Target, a metal-binding protein from Legionellales: MVFLFNIIIFMNLNKHALINKPVHEIFVLNERLPSFINDKVEIKCTYSVKQLTDFYELSLITASVLPIICQRCLEVFSYDYHNQTQLAICQNIQKAQDLMAEYEVILSETGHINLPDILIDELYLWAPDKHLNLNECQTHKSTV

Starting design, a 75-residue minibinder: MKDFKRSYRLLIQLLKALLDNDDGGGDGDSKYDRLMAAFSELYEEFISKSGNSPRDKRMIQRLDDLLERRLRARR

A model of the two together, with the target as the first chain:
Amino acid sequence: MVFLFNIIIFMNLNKHALINKPVHEIFVLNERLPSFINDKVEIKCTYSVKQLTDFYELSLITASVLPIICQRCLEVFSYDYHNQTQLAICQNIQKAQDLMAEYEVILSETGHINLPDILIDELYLWAPDKHLNLNECQTHKSTV
Amino acid sequence: MKDFKRSYRLLIQLLKALLDNDDGGGDGDSKYDRLMAAFSELYEEFISKSGNSPRDKRMIQRLDDLLERRLRARR
Repeated sequence: MVFLFNIIIFMNLNKHALINKPVHEIFVLNERLPSFINDKVEIKCTYSVKQLTDFYELSLITASVLPIICQRCLEVFSYDYHNQTQLAICQNIQKAQDLMAEYEVILSETGHINLPDILIDELYLWAPDKHLNLNECQTHKSTV
Repeated sequence: MKDFKRSYRLLIQLLKALLDNDDGGGDGDSKYDRLMAAFSELYEEFISKSGNSPRDKRMIQRLDDLLERRLRARR
């Protein structure tokens, strides 16, 4: 229950309470996951916001144990997932296009950031969909 | 091809903004046109640089699902 209540809460860039202060939060994601993730996931997230001249920088550190359905052998394995990214948050599409040279960009015209959505996007981008070590992958089949 | 993944988040955000801002507020508002132009350019580049891997197909499918929702809302 507590995690579901916290899923609704996201950053409001117009309130500077979180500027330069790391927040540690756990998200449980069970909806809209990539199809190769077998079950709900718990993501330990550390995030902070830095205000720059005309945009915000979101620093995001994520850790999880992901239940991956290997797309090569179809066996489920646990993957120890870690990621660190820096996202530019801006309110204007022209600024977003300018910042793409250096950053992954989040466009938020209202100043509200949906962290669960950001985490789902991250899983599409970076979560493995197969065994990284082929020796662990069940690729041995009967041969005739 | 790694750099094309940098645009994925922005592509998703542009589609969500287009869905939320379909009315644009009236005549002379070029915000929708700028969002659509940015989306179209990035989407063409993303598709042209994507491969045939299951990951690439899933990323494209998610974009296509959001785009189809946008087209239905227009009708």

The site combined a mostly hydrophobic target patch (I93, A96, M100, V105, I106, L107) with an acid-rich stretch running from D117 to D129, which also held Y124, L125 and W126. Binder helix 1 reached both regions, helix 2 lay against target I93 and M100, and helix 3 met the segment from target D121 to D129. All structures and effects here were predicted by computation, and binding was never measured. The starting design served as the first lead.

Round 1 changed L to F at position 10 and D to E at position 65, and predicted binding was reduced. In helix 1, binder L10 had rested on target A96 and M100, and the larger ring also reached Q97 and V105. Helix 3's E65 only grazed target Y124. Meanwhile, binder R9 lost its hydrogen bond to the target I118 backbone and its packing on E122 and L125, which may have outweighed the gains.

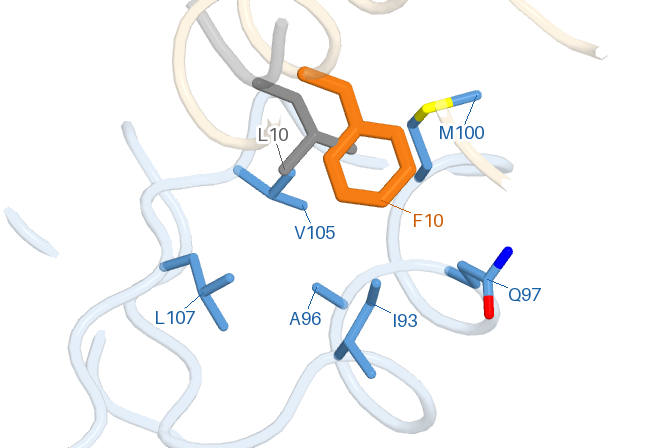
L to F at position 10 near target A96, Q97, M100 and V105, with the old side chain gray, the new one orange and target residues blue. The close-ups each come from a single predicted structure, whose polar contacts are dashed; the text counts only contacts that most of the models share.

Round 2 combined R to A at position 9, R to K at position 58 and R to Y at position 62. The predicted effect was strongly negative, and the complex could not be modelled reliably. Binder R9 had formed salt bridges with target E104 and E122 while lying against L87, I106 and L125, roles alanine cannot fill. In helix 3, R58 had paired with target D129 and R62 with D121. Disturbing these charge pairs together was a likely cause.

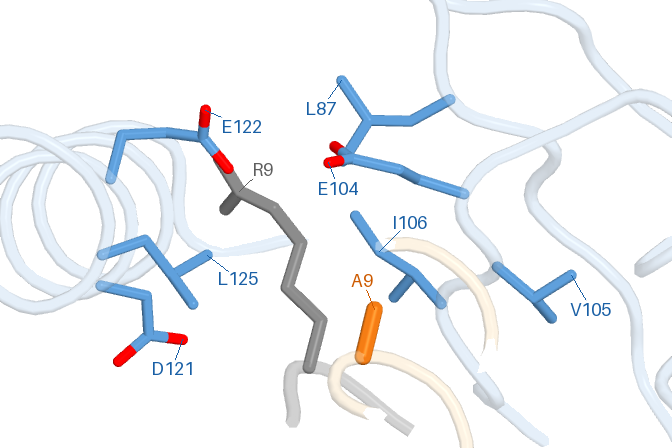
R to A at position 9, with target L87, E104, I106, E122 and L125.

In round 3, S to R at position 7 and E to I at position 41 were predicted to diminish binding. Binder residue 7 only brushed target M100 before and after, and residue 41 in helix 2 gave up a faint touch on Q97. These marginal contacts explained little, although binder R9 again lost its hold on target I118 and L125.

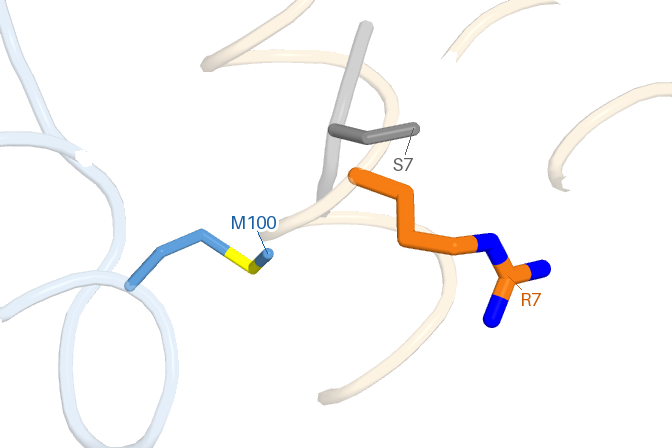
S to R at position 7 beside target M100.

Round 4 paired R to E at position 55 with R to K at position 58. Predicted binding was sharply reduced, with no dependable placement of the binder. Binder R55 had hydrogen-bonded to the backbone of target Y124, L125 and A127. Arginine can donate hydrogen bonds to carbonyls at the end of a helix, whereas glutamate cannot. K58 kept the charge suited to target D129, but lacked the flat guanidinium group that may have favored packing on F36.

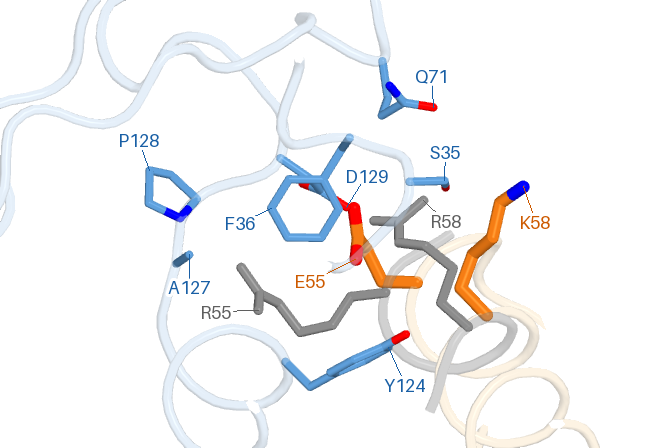
R to E at position 55 and R to K at position 58, overlaid on the earlier pose, with target F36, Y124, A127 and D129.

For round 5, K to L at position 5 and R to M at position 6 had a large negative predicted effect and left the pose uncertain. Binder K5 had leaned on target W126, while R6 hydrogen-bonded to the backbone of M100 and A101 and packed on Y103 and E104. The hydrophobic replacements removed both hydrogen-bond donors and positive charge near an acidic surface, either of which could have mattered.

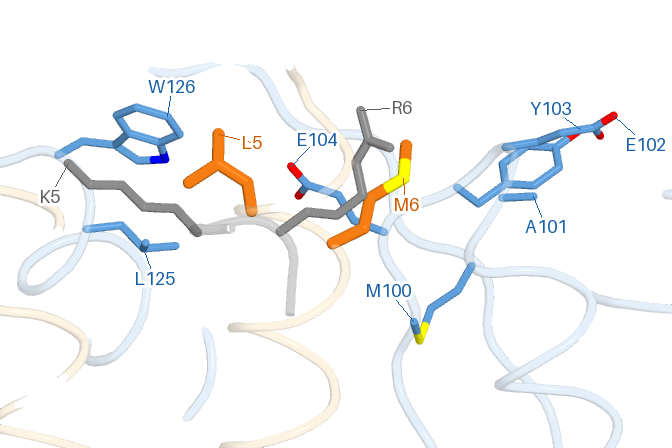
K to L at position 5 and R to M at position 6, with target M100, A101, Y103, E104 and W126.

Round 6 introduced A to G at position 17 and R to E at position 34, which reduced predicted binding. Binder A17's light touch on target L107 disappeared, while residue 34 in helix 2 went from skimming Q94 to packing on I93. Binder R55 also lost its hydrogen bond to target Y124. Glycine tends to loosen helices and may have weakened helix 1.

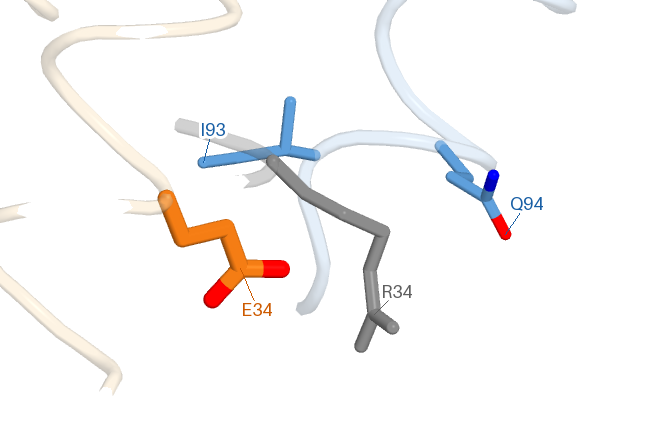
R to E at position 34, with target I93 and Q94.

Round 7 tried R to A at position 34 and R to N at position 62, and the predicted effect was negative. Binder residue 34 stayed peripheral. N62 still packed on target Y124 and hydrogen-bonded to target R32 and D121. This removed an unfavorable approach to the positive R32 but sacrificed the D121 salt bridge, possibly a poor trade. Binder R6 and R9 also lost hydrogen bonds to the backbone of target M100 and I118, respectively.

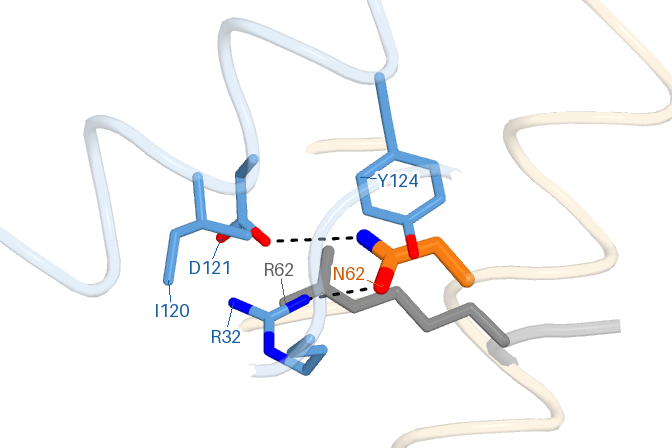
R to N at position 62, with target R32, D121 and Y124.

In round 8, R to K at position 9 and M to H at position 59 lowered predicted binding. Binder K9 kept the salt bridges to target E104 and E122, but lost the I118 backbone hydrogen bond and the packing on I106 and E122. Helix 3's H59 lay on target L125, as methionine had. This suggested that position 9 needed arginine's reach and shape as well as its charge, though the more polar histidine may have contributed.

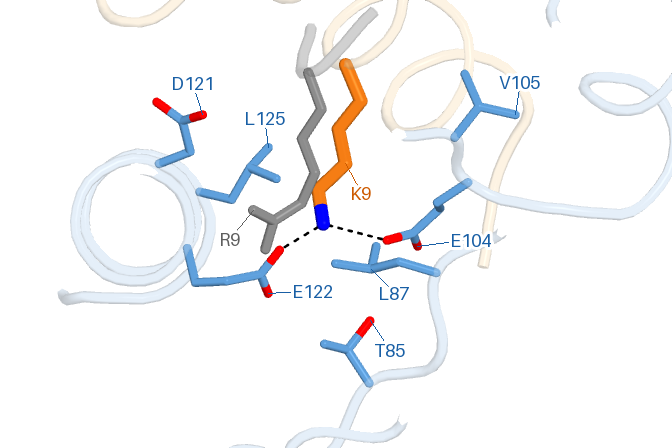
R to K at position 9, with target L87, E104, E122 and L125.

Round 9 made Y to F at position 8 and K to E at position 16. These were predicted to diminish binding greatly, and no credible pose emerged. Binder Y8 had packed on target L125, which phenylalanine could in principle also do. The likelier culprit was E16, which put an acid where binder K16 had formed a salt bridge with target D117.

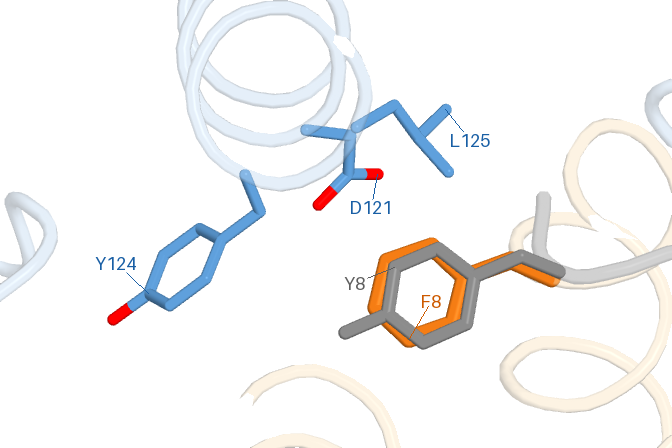
Y to F at position 8, with target D121, Y124 and L125.

Round 10 swapped K to R at position 2 and R to K at position 69, and predicted binding was improved. Neither binder position, in the opening loop and helix 3 respectively, held a lasting target contact before or after. Binder L10 gained packing on target I93, but the contacts offered no clear explanation. Both mutations were carried forward into the current lead.

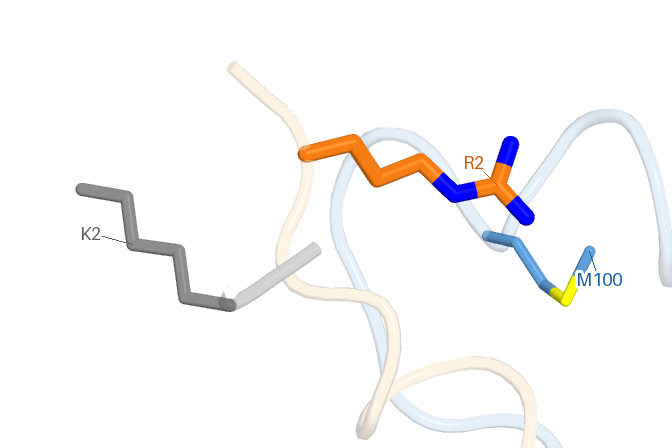
K to R at position 2, with the old binder overlaid on the new pose and target M100 drawn.

In round 11, K to R at position 16 and R to E at position 55 had a strongly negative predicted effect. Binder R16 kept the target D117 salt bridge, added one to D121 and packed on I120, while remaining close to target R32. E55 lost all of the backbone hydrogen bonds to target Y124, L125 and A127, and binder R9 slipped from target I118. Together with round 4, this pointed to R55 as an anchor.

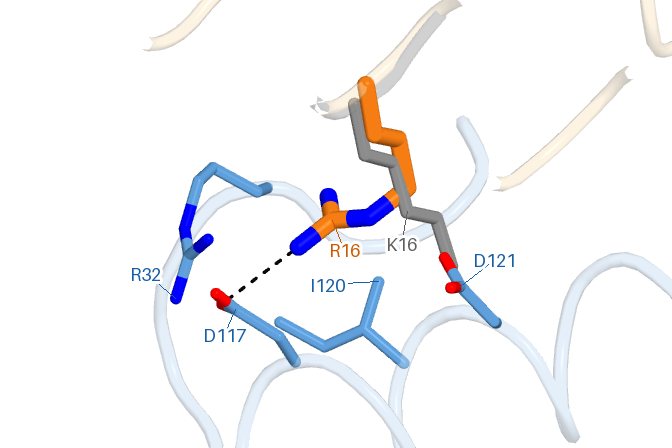
K to R at position 16, with the old binder overlaid on the new pose and target R32, D117, I120 and D121 drawn.

Round 12 combined L to F at position 10 with Q to N at position 13. Predicted binding fell steeply, and the binder's placement was unreliable. Binder L10 had fitted against target I93, A96 and M100, and Q13 against I106. As in round 1, the ring may have been too bulky, but the shorter neighbor could have shared the blame.

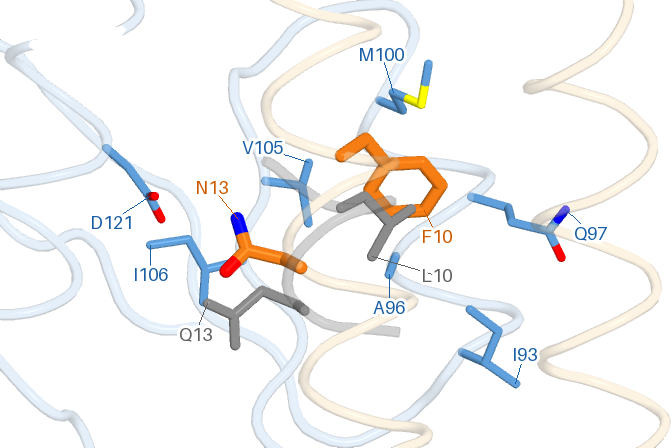
L to F at position 10 and Q to N at position 13, with target I93, A96, M100 and I106.

In round 13, Q to N at position 13 and K to R at position 16 were predicted to diminish binding markedly. Locally they looked reasonable: binder N13 stayed on target I106 and hydrogen-bonded to the L107 backbone, and R16 bridged D117 and D121, though still near target R32. However, binder R9 lost its target I118 hydrogen bond and its packing on E122 and L125, perhaps the greater cost.

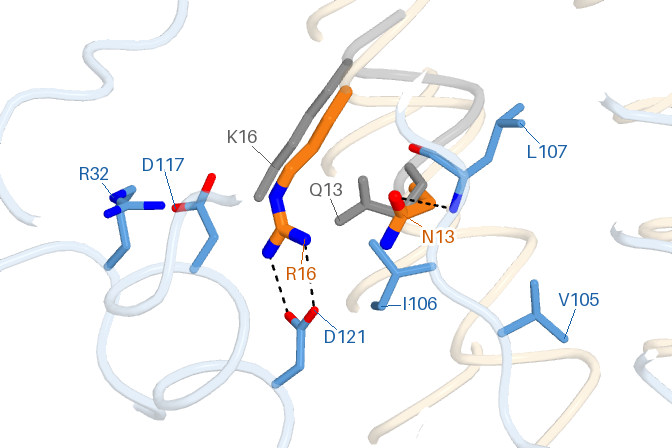
Q to N at position 13 and K to R at position 16, with target R32, I106, L107, D117 and D121.

Round 14 brought I to M at position 12, L to I at position 35 and A to V at position 38, which were predicted to boost binding. Binder M12 packed on target D121, which isoleucine had hardly reached. In helix 2, V38 extended alanine's contact with target I93 to Q97, while residue 35 traded a slight touch on L107 for one on I93. Modestly fuller packing may have helped, despite binder L10 leaving target I93. All three mutations joined the current lead.

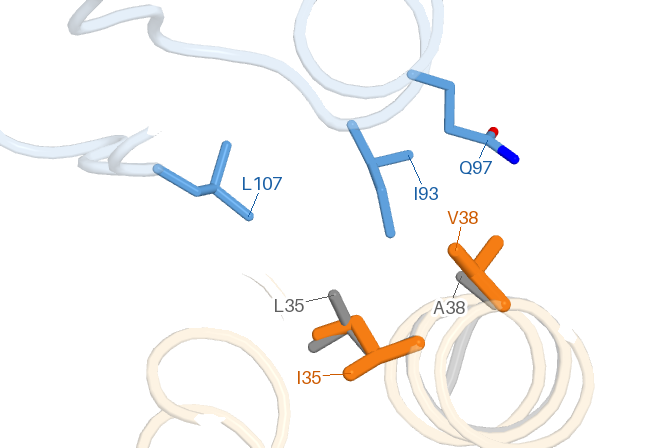
L to I at position 35 and A to V at position 38, with target I93, Q97 and L107.

Round 15 changed R to E at position 9, R to N at position 58 and R to F at position 62. Predicted binding was greatly reduced, leaving no trustworthy pose. Binder E9 would have faced target E104 and E122 with like charge, and neutral N58 and F62 could not replace the salt bridges to target D129 and D121. Their separate contributions remained unresolved.

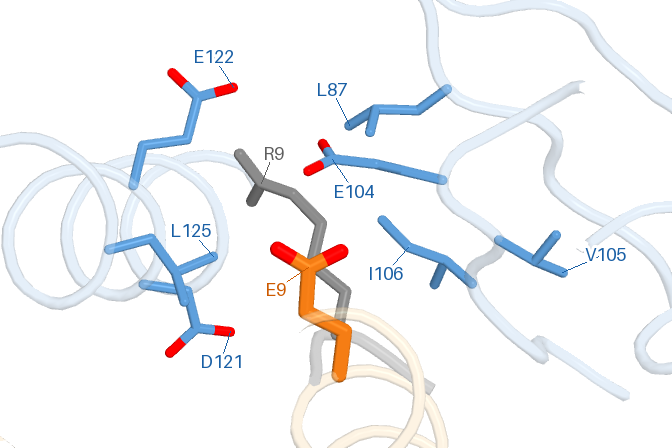
R to E at position 9, with target L87, E104, E122 and L125.

Round 16 applied Q to N at position 13 and K to R at position 16 to the current lead, and the predicted effect was positive. Binder N13 added packing and a backbone hydrogen bond at target L107 to its I106 contact, and R16 paired with D121 as well as D117. Unlike in round 13, binder R9 kept its contacts and R16 was not close to target R32. The round 14 mutations had apparently let the same pair sit better, and it was carried forward.

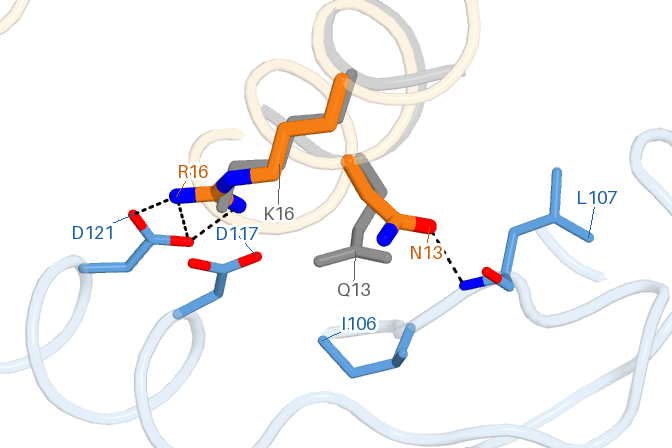
Q to N at position 13 and K to R at position 16, with target I106, L107, D117 and D121.

In round 17, D to P at position 3 and A to I at position 17 improved predicted binding. Binder P3 dropped a faint contact with target W126, though proline is often tolerated at the start of a helix. I17 packed on target L107, where alanine had made no lasting contact. Binder L14 also reached target L107, L10 reached V105 and K31 packed on E109, suggesting a snugger fit along the target strand. Both mutations were kept.

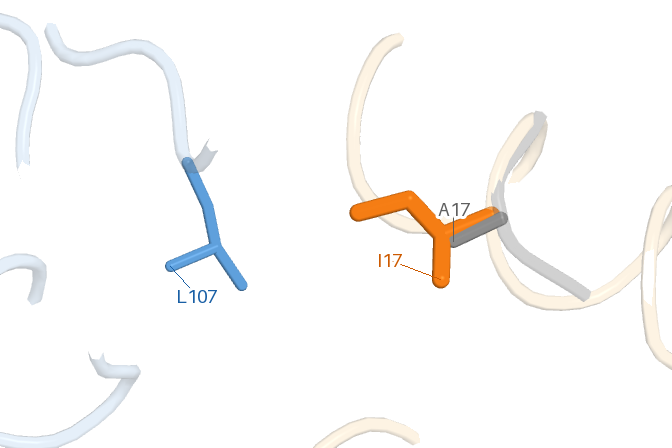
A to I at position 17 beside target L107.

This design was the best overall, with a confidently modelled interface and predicted binding far above that of the start: MRPFKRSYRLLMNLLRILLDNDDGGGDGDSKYDRIMAVFSELYEEFISKSGNSPRDKRMIQRLDDLLEKRLRARR

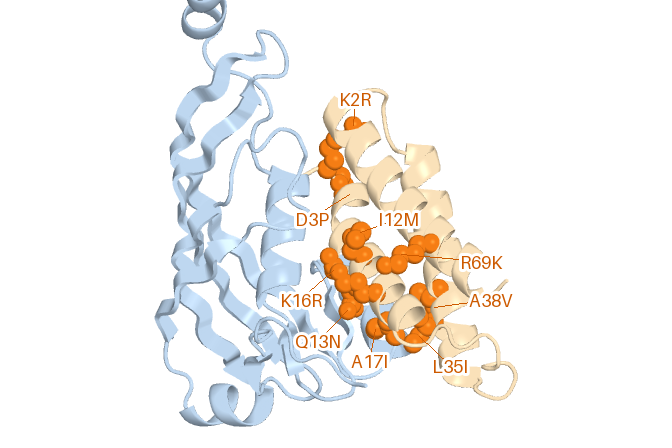
The whole final complex, with the target pale blue, the binder pale orange and side chains differing from the start as orange spheres.

Against this target, the predictions favored arginines facing acids and exposed backbone. Binder R9 sat between target E104 and E122 and reached the I118 backbone, while R55 held the backbone of Y124, L125 and A127. Binder R6 engaged target A101, R16 paired with D117 and D121, R58 with D129, and R62 with D121. They also favored medium-sized aliphatic residues at binder positions 10, 14, 17, 35, 38 and 42 over target I93, M100, V105 and L107. Binder Y8 and M59 covered target L125, M12 lay on D121, and the small polar N13 met the L107 backbone, although it and R16 were favorable only after the changes at positions 12, 35 and 38.

The predictions disfavored designs with acids at binder positions 9, 16 or 55, lysine or alanine at 9, phenylalanine at 10, glycine at 17, or replacements for R6, R58 or R62. Mutations always came in groups, so these individual preferences remained inferences. The most consistent warning was that new contacts never paid off in the predictions when binder R9 lost its hydrogen bond to the target backbone.